A nanobody against a winged helix-turn-helix regulator

The target was a winged helix-turn-helix transcriptional regulator from Micromonosporaceae.

Target sequence: MHSFQRVYDAVRLCGHRWSLEILTALQQGQPMRFTDLLHTISPAPSSKSLNEALRRLQEHGLVGHVEGTEGSRYALTEAGEELLPVLMSFLADLGQWLDTYGDETSQPSANNRTRP

Starting nanobody, numbered sequentially along the chain: QVQLQESGGGLVQAGGSLRLSCAASGGTSRIYAMAWFRQAPGKAREFAAGILKRSDYTDYEDSVKGRFTISRDNAKNTMYLQMNSLKPEDTAVYYCAAKVSSTRTVSFTEDSLDYWGKGTQVTVSS

The two are predicted to dock like this:
């Protein structure tokens, strides 16, 4: 029996708005406060959008907290830390594919402009 | 299955320095965070310093901040505590502890840490 459902669920989670930006920001290996994330991510999300994205990543076990004497900060969980190299390798390959074919597959009638 | 072994304790004069080591073995790839706790005679075991394995995040209890520095060498699976400007009230058994498999929140409380060493005695004389 072949099922892609688990893979679809993982791709959907990673493809939600701000998910990649949050995971990448936390990849630096430094836990961050909410306001640090707002200021690190460019273009900046609204506070509501950032909260929703963080909640989603926390619900799926990729983001958690470190609670220290100076307060709480967001951090990647063990699962998030192990996912991130896999994800980044895939995204790099996808990016190369998109550099070659992306305009042709996503812009069905732009009509002029092929890039070099 | 993580095993922790402290070393480096001993007797030192007030104002002196010691460096503690904690060597980790057995399943060390699952370690997410490590910490030093200490237990003075007749007192509860209390957090002193903590560090994450895969970031530069550190945390210190207020009474040791500025005097103690926690660090790690991931290639050797070893955590260190550099203790400077030691005071008689730093006299305690120092315990290494580790947290594995973090899924939501990591805190440096006794209840959140999964594995503990047997401790090493630090005695600071006047």
């Amino acid at each position: 029996m072949h099922s892609f459902q688990r893979v679809y669920d993982a791709v959907r989670l990673c493809g939600h708005r701000w998910s990649l930006e949050i995971l990448t920001a936390l990849q630096q290996g430094q836990p961050m406060r909410f306001t640090d994330l707002l200021h690190t991510i460019s273009p900046a999300p609204s506070s509501k959008s950032l909260n929703e994205a963080l909640r989603r990543l926390q619900e799926h076990g990729l983001v958690g907290h470190v609670e220290g004497t100076e307060g709480s900060r967001y951090a990647l969980t063990e699962a998030g830390e192990e996912l991130l190299p896999v994800l980044m390798s895939f995204l790099a390959d996808l990016g190369q594919w998109l550099d070659t074919y992306g305009d042709e597959t996503s812009q069905p009638s732009a009509n002029n402009r092929t890039r070099p | 299955q993580v095993q922790l072994q402290e070393s480096g304790g001993g007797l030192v004069q007030a104002g002196g320095s010691l460096r503690l080591s904690c060597a980790a073995s057995g399943g060390t790839s699952r370690i997410y965070a490590m910490a030093w706790f200490r237990q003075a005679p007749g007192k509860a075991r209390e957090f002193a310093a903590g560090i994450l394995k895969r970031s530069d995040y550190t945390d210190y209890e207020d009474s040791v901040k500025g005097r103690f520095t926690i660090s790690r060498d991931n290639a050797k699976n070893t955590m260190y505590l550099q203790m400077n400007s030691l005071k008689p009230e730093d006299t305690a058994v120092y315990y290494c502890a580790a947290k594995v498999s973090s899924t939501r929140t990591v805190s440096f409380t006794e209840d959140s840490l999964d594995y503990w060493g047997k401790g090493t005695q630090v005695t600071v004389s006047s």

All structures and outcomes described here were computed, and none was measured.

The first step, S102->N, replaced a CDR3 serine whose backbone hydrogen-bonded to that of target E78. Predicted binding was about the same, so the starting design remained the reference, the best design so far. The asparagine only grazed target T77 and E78. Binder S101 lost its backbone bond to target E78 while binder F47 came against target T69, so losses and gains may have balanced.

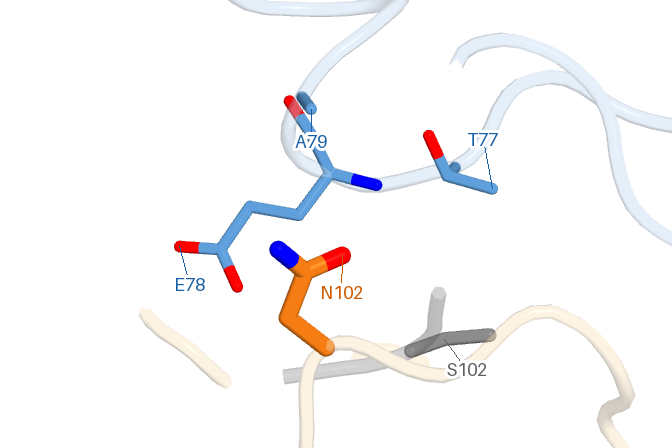
S102->N near target T77, E78 and A79, with the old side chain gray, the new one orange and target residues blue. The close-ups each come from a single predicted structure, whose polar contacts are dashed; the description keeps to bonds found in a majority of the models.

The second step combined S101->R, S102->N and S107->R in CDR3. The first two serines had hydrogen-bonded to target E78, and the third had hardly reached target E67. The variant was expected to be a stronger binder and became the reference. Binder R101 lay against target E78, the asparagine kept the backbone bond, and binder R107 formed a salt bridge with target E67. Since S102->N alone had changed little, the gain probably involved placing positive charges beside these glutamates.

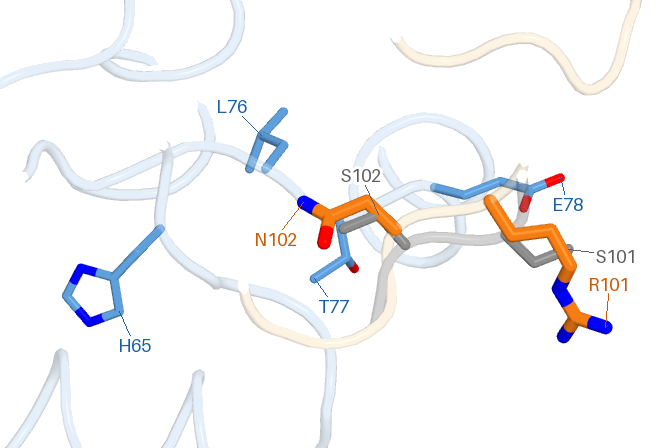
S101->R and S102->N with target H65, L76, T77 and E78.

In CDR2, R54->Y and S55->L replaced an arginine paired with target E81 and a serine at the edge of target Q30 and P31. By the model, binding became far less likely, and the nanobody could not be placed reliably. Tyrosine cannot form the salt bridge, which is a plausible cause, although the bulkier leucine may have contributed.

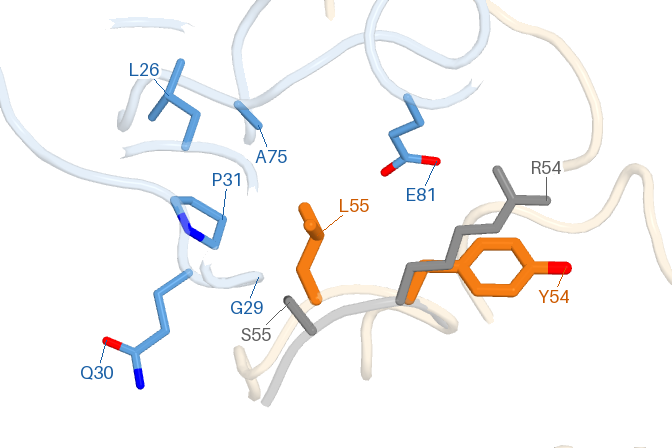
R54->Y and S55->L laid onto the reference pose, near target Q30, P31 and E81.

The fourth step joined R30->Y, Y57->E and R107->S. The arginines had formed salt bridges with target E78 and E67, respectively, and the tyrosine had rested on target P31, V66 and R73. The set was predicted to be very harmful and gave no dependable complex. Removing positive charges and adding a negative one probably suited this acidic surface poorly, and the aromatic packing was sacrificed as well.

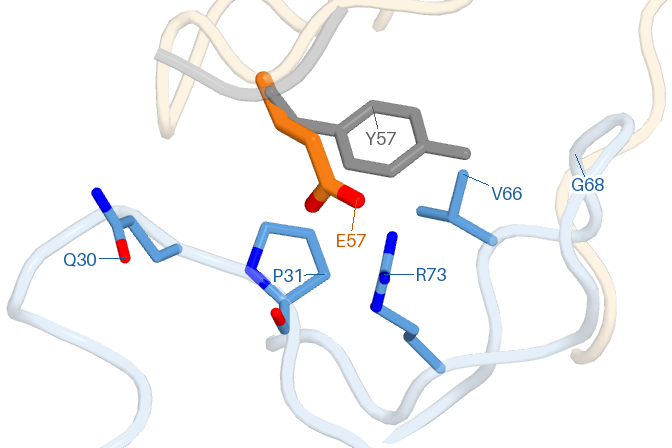
Y57->E laid onto the reference pose, near target P31, V66 and R73.

R30->Y was then paired with T105->P, altering the arginine bridged to target E78 and a CDR3 threonine lying against target H65 and E67. A much weaker binder was expected, with no clear binding geometry. The lost charge may have been responsible, or proline may have distorted the stretch of CDR3 that bonded to the target strand.

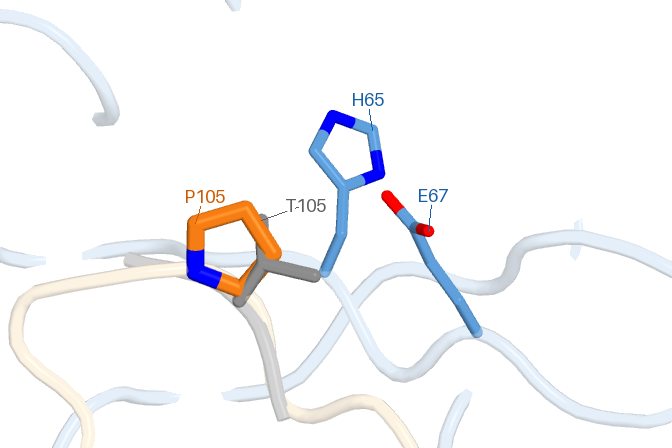
T105->P beside target H65 and E67.

The sixth step, D59->P, changed a CDR2 aspartate that touched target G68 and hydrogen-bonded to both the backbone and the side chain of target T69. The substitution was predicted to be severely harmful, leaving the nanobody's position uncertain. Proline lacks the carboxylate for those bonds and restricts the backbone, and either could have loosened the hold on this target loop.

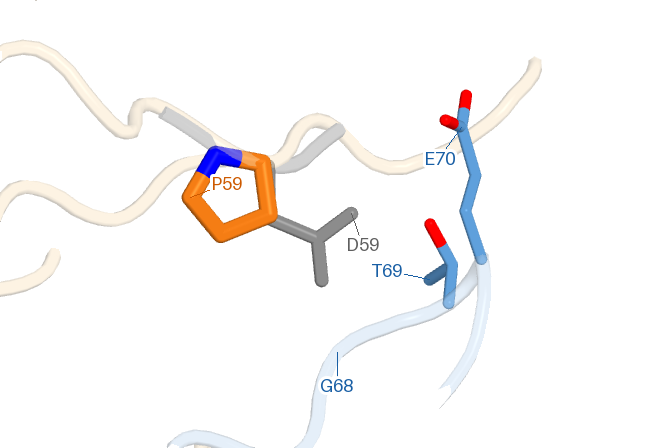
D59->P beside target G68, T69 and E70.

S55->R lengthened the CDR2 residue that skirted target Q30 and P31. It was predicted to be harmless but no real help, and was not kept. The arginine formed a salt bridge with target E81, bonded to the backbone of target Q27 and lay against target P31, while binder L52 left target V66. That loss, or the cost of ordering a flexible side chain, may have offset the new contacts.

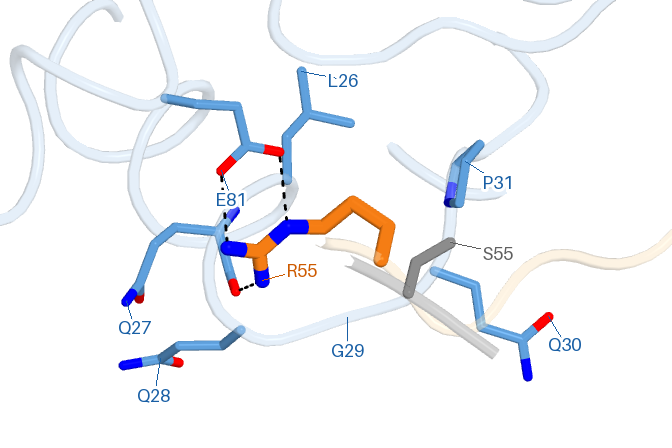
S55->R with target Q27, Q30, P31 and E81.

The eighth step made R30->Y, Y57->R and R104->K. The old residues had supplied, in order, a salt bridge to target E78, packing on target P31, V66 and R73, and a backbone bond to target H65. The model rated this variant far less likely to bind and found no convincing placement. An arginine at binder position 57 might repel target R73, but that effect could not be separated from the other substitutions.

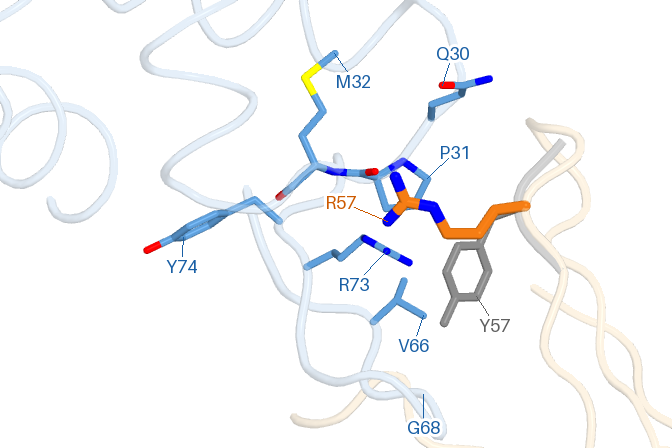
Y57->R laid onto the reference pose, near target P31, V66 and R73.

F108->V shortened a CDR3 phenylalanine that only brushed target V66 and E67. The result was expected to be a far weaker binder, and no reliable complex emerged. Such faint contacts did not explain the loss. The ring may instead have supported the shape of CDR3 from within the nanobody.

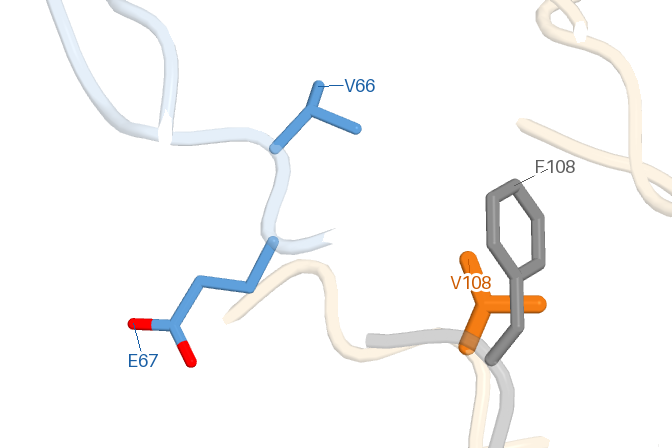
F108->V laid onto the reference pose, near target V66 and E67.

In the tenth step, Y57->E and F108->L replaced the tyrosine on target P31, V66 and R73 and that same peripheral phenylalanine. Together they were predicted to be very harmful, and the binding mode was unresolved. Glutamate is a poor cover for proline and valine, and leucine may not have filled the space left by the phenylalanine, so either could have been responsible.

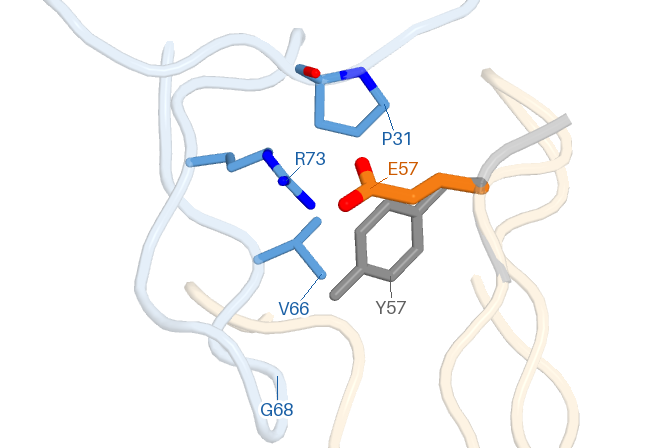
Y57->E laid onto the reference pose, with target P31, V66, G68 and R73.

R104->G removed the side chain of a CDR3 arginine whose backbone bonded to that of target H65. This substitution was predicted to be helpful and was carried into the reference. The backbone bond survived and binder N102 settled against target T77. Binder Y32 traded its bond to target L76 for contact with target V66, while binder L52 and T105 lost some packing. The arginine side chain had made no steady contact, and glycine may have let the loop turn with less strain.

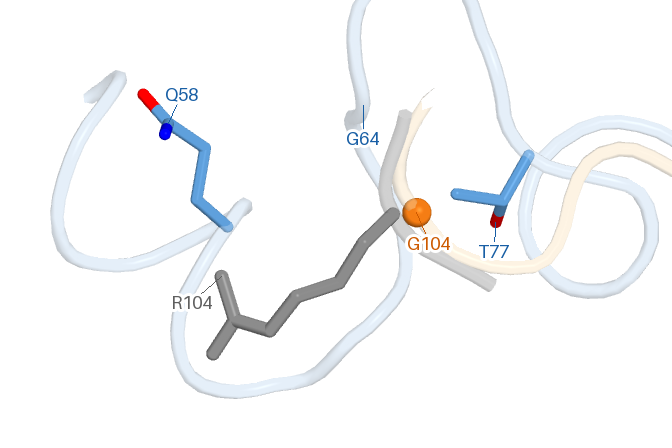
R104->G with target Q58, G64 and T77.

The twelfth step comprised S55->A, D56->G and R107->I. The two CDR2 residues had lightly touched the target loop around Q30, and the arginine had paired with target E67. Binding was much less likely, by the model. The glycine gained a backbone bond to target Q30 and the isoleucine still touched target E67, but that salt bridge was gone, as was the one from binder R30 to target E78. The lost charge pairing probably outweighed the gain.

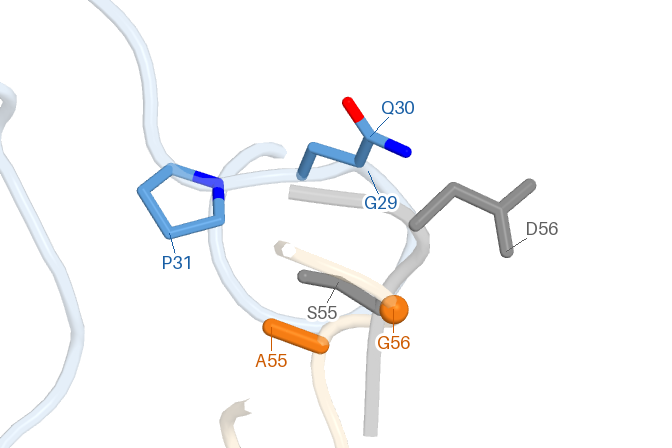
S55->A and D56->G beside target G29, Q30 and P31.

Y32->D, N102->T and T105->D came next. The CDR1 tyrosine had touched target V66, the asparagine had engaged target L76 through E78, and the threonine had leaned on target E67. A far weaker binder was predicted. Binder positions 32 and 102 lost steady contact, and although binder D105 bonded to the backbone of target H65, binder G104 no longer did. Repulsion between the added aspartates and the target's glutamates was a likely contributor.

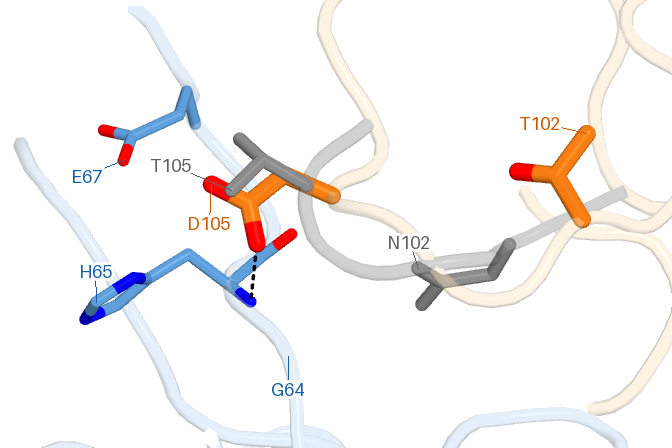
N102->T and T105->D near target G64, H65 and E67, with the old binder laid onto the new pose.

The fourteenth step altered CDR2 with R54->H, Y57->K and D59->G, at residues that had held target E81, the target patch around P31, and target T69, respectively. The model judged the combination highly harmful and could not settle on a complex. Giving up a salt bridge, aromatic packing and hydrogen bonds together probably left this loop little grip.

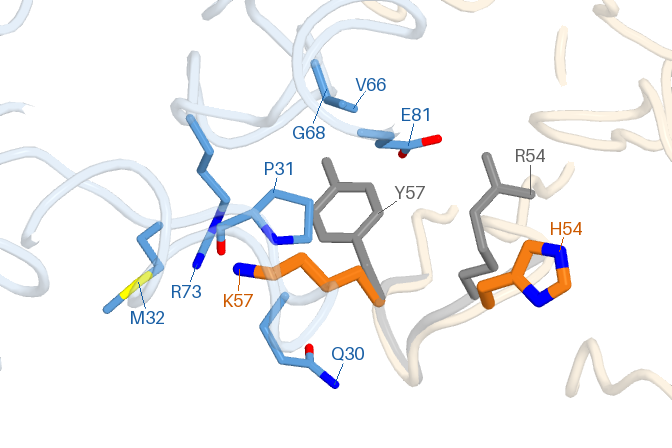
R54->H and Y57->K laid onto the reference pose, near target P31, V66, R73 and E81.

V100->P and T105->L changed a CDR3 valine with no lasting target contact and the threonine beside target E67. Expected to be a stronger binder, this variant became the reference. The leucine spanned target H65 and E67, and binder V106 gained packing against target V66. The larger nonpolar side chain may have covered the strand better, though the proline, which made no steady contact, could have helped by stiffening the loop.

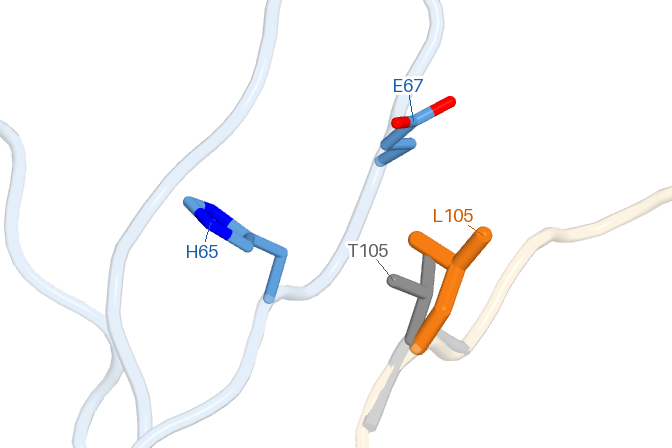
T105->L beside target H65 and E67.

In the sixteenth step, T103->D and L113->F replaced a CDR3 threonine that grazed target T77 and a leucine without steady target contact. The pair was predicted to be roughly neutral, and the reference stood. Neither new residue engaged the target more closely, which may explain the small effect, although binder R30 lost its salt bridge to target E78.

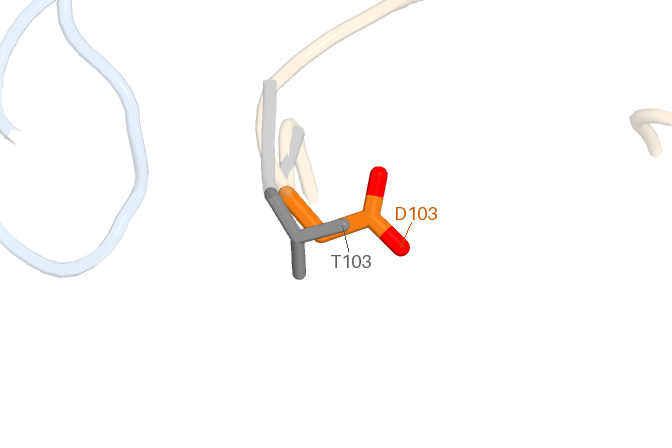
T103->D, with no target residue close enough to be drawn.

F108->V was then tried on the updated reference, where the phenylalanine just reached target E67. It was again predicted to be very harmful, with no trustworthy placement. The same result in a different background strengthened the inference that the ring served the nanobody's own structure.

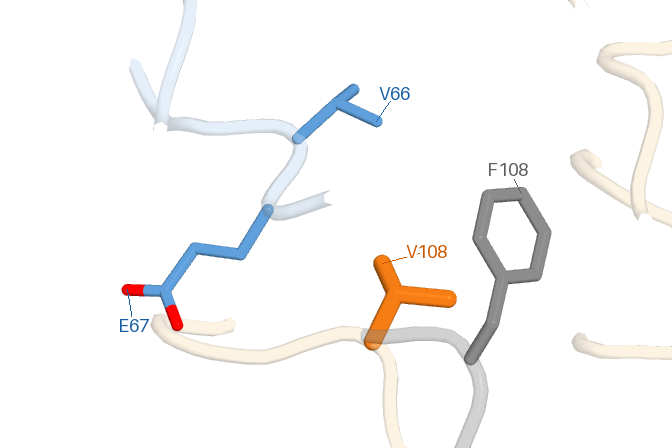
F108->V laid onto the pose of the updated reference, near target V66 and E67.

The best design came from the fifteenth step and was expected to be a far stronger binder than the start. It carried V100->P, S101->R, S102->N, R104->G, T105->L and S107->R, all in CDR3.

Final sequence: QVQLQESGGGLVQAGGSLRLSCAASGGTSRIYAMAWFRQAPGKAREFAAGILKRSDYTDYEDSVKGRFTISRDNAKNTMYLQMNSLKPEDTAVYYCAAKPRNTGLVRFTEDSLDYWGKGTQVTVSS

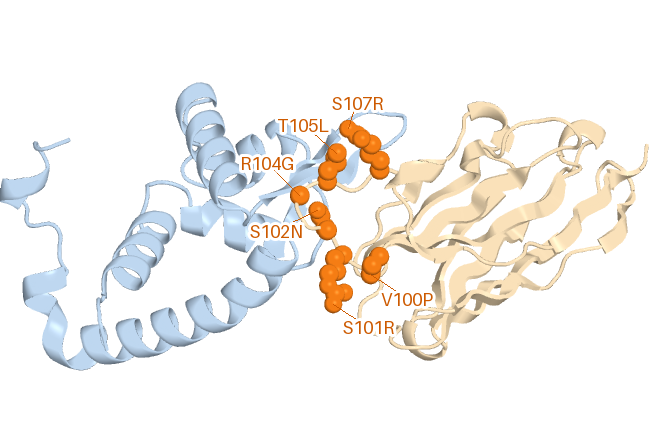
The whole final complex, with the target pale blue, the binder pale orange and side chains that differ from the start as orange spheres.

The predictions favored a binder that met this target's glutamates with positive side chains. In the final complex, binder R30 paired with target E78 and E82, and binder R54, K65, R101 and R107 paired with target E81, E70, E78 and E67, respectively. The backbone of binder G104 and V106 bonded to the target strand at H65 and E67, with glycine favored at binder position 104, and leucine at 105 in company with proline at 100. The favored designs also kept aromatic binder Y57 over target P31, V66 and R73, binder D59 bonded to target T69, and binder F108 despite its slight contact.

The predictions argued against proline at binder position 59, valine at 108, and combinations that removed salt-bridging arginines or put acidic residues into the contact surface. Extra positive charge was not enough in itself, since arginine brought no predicted gain at binder position 55 and was bettered by glycine at 104.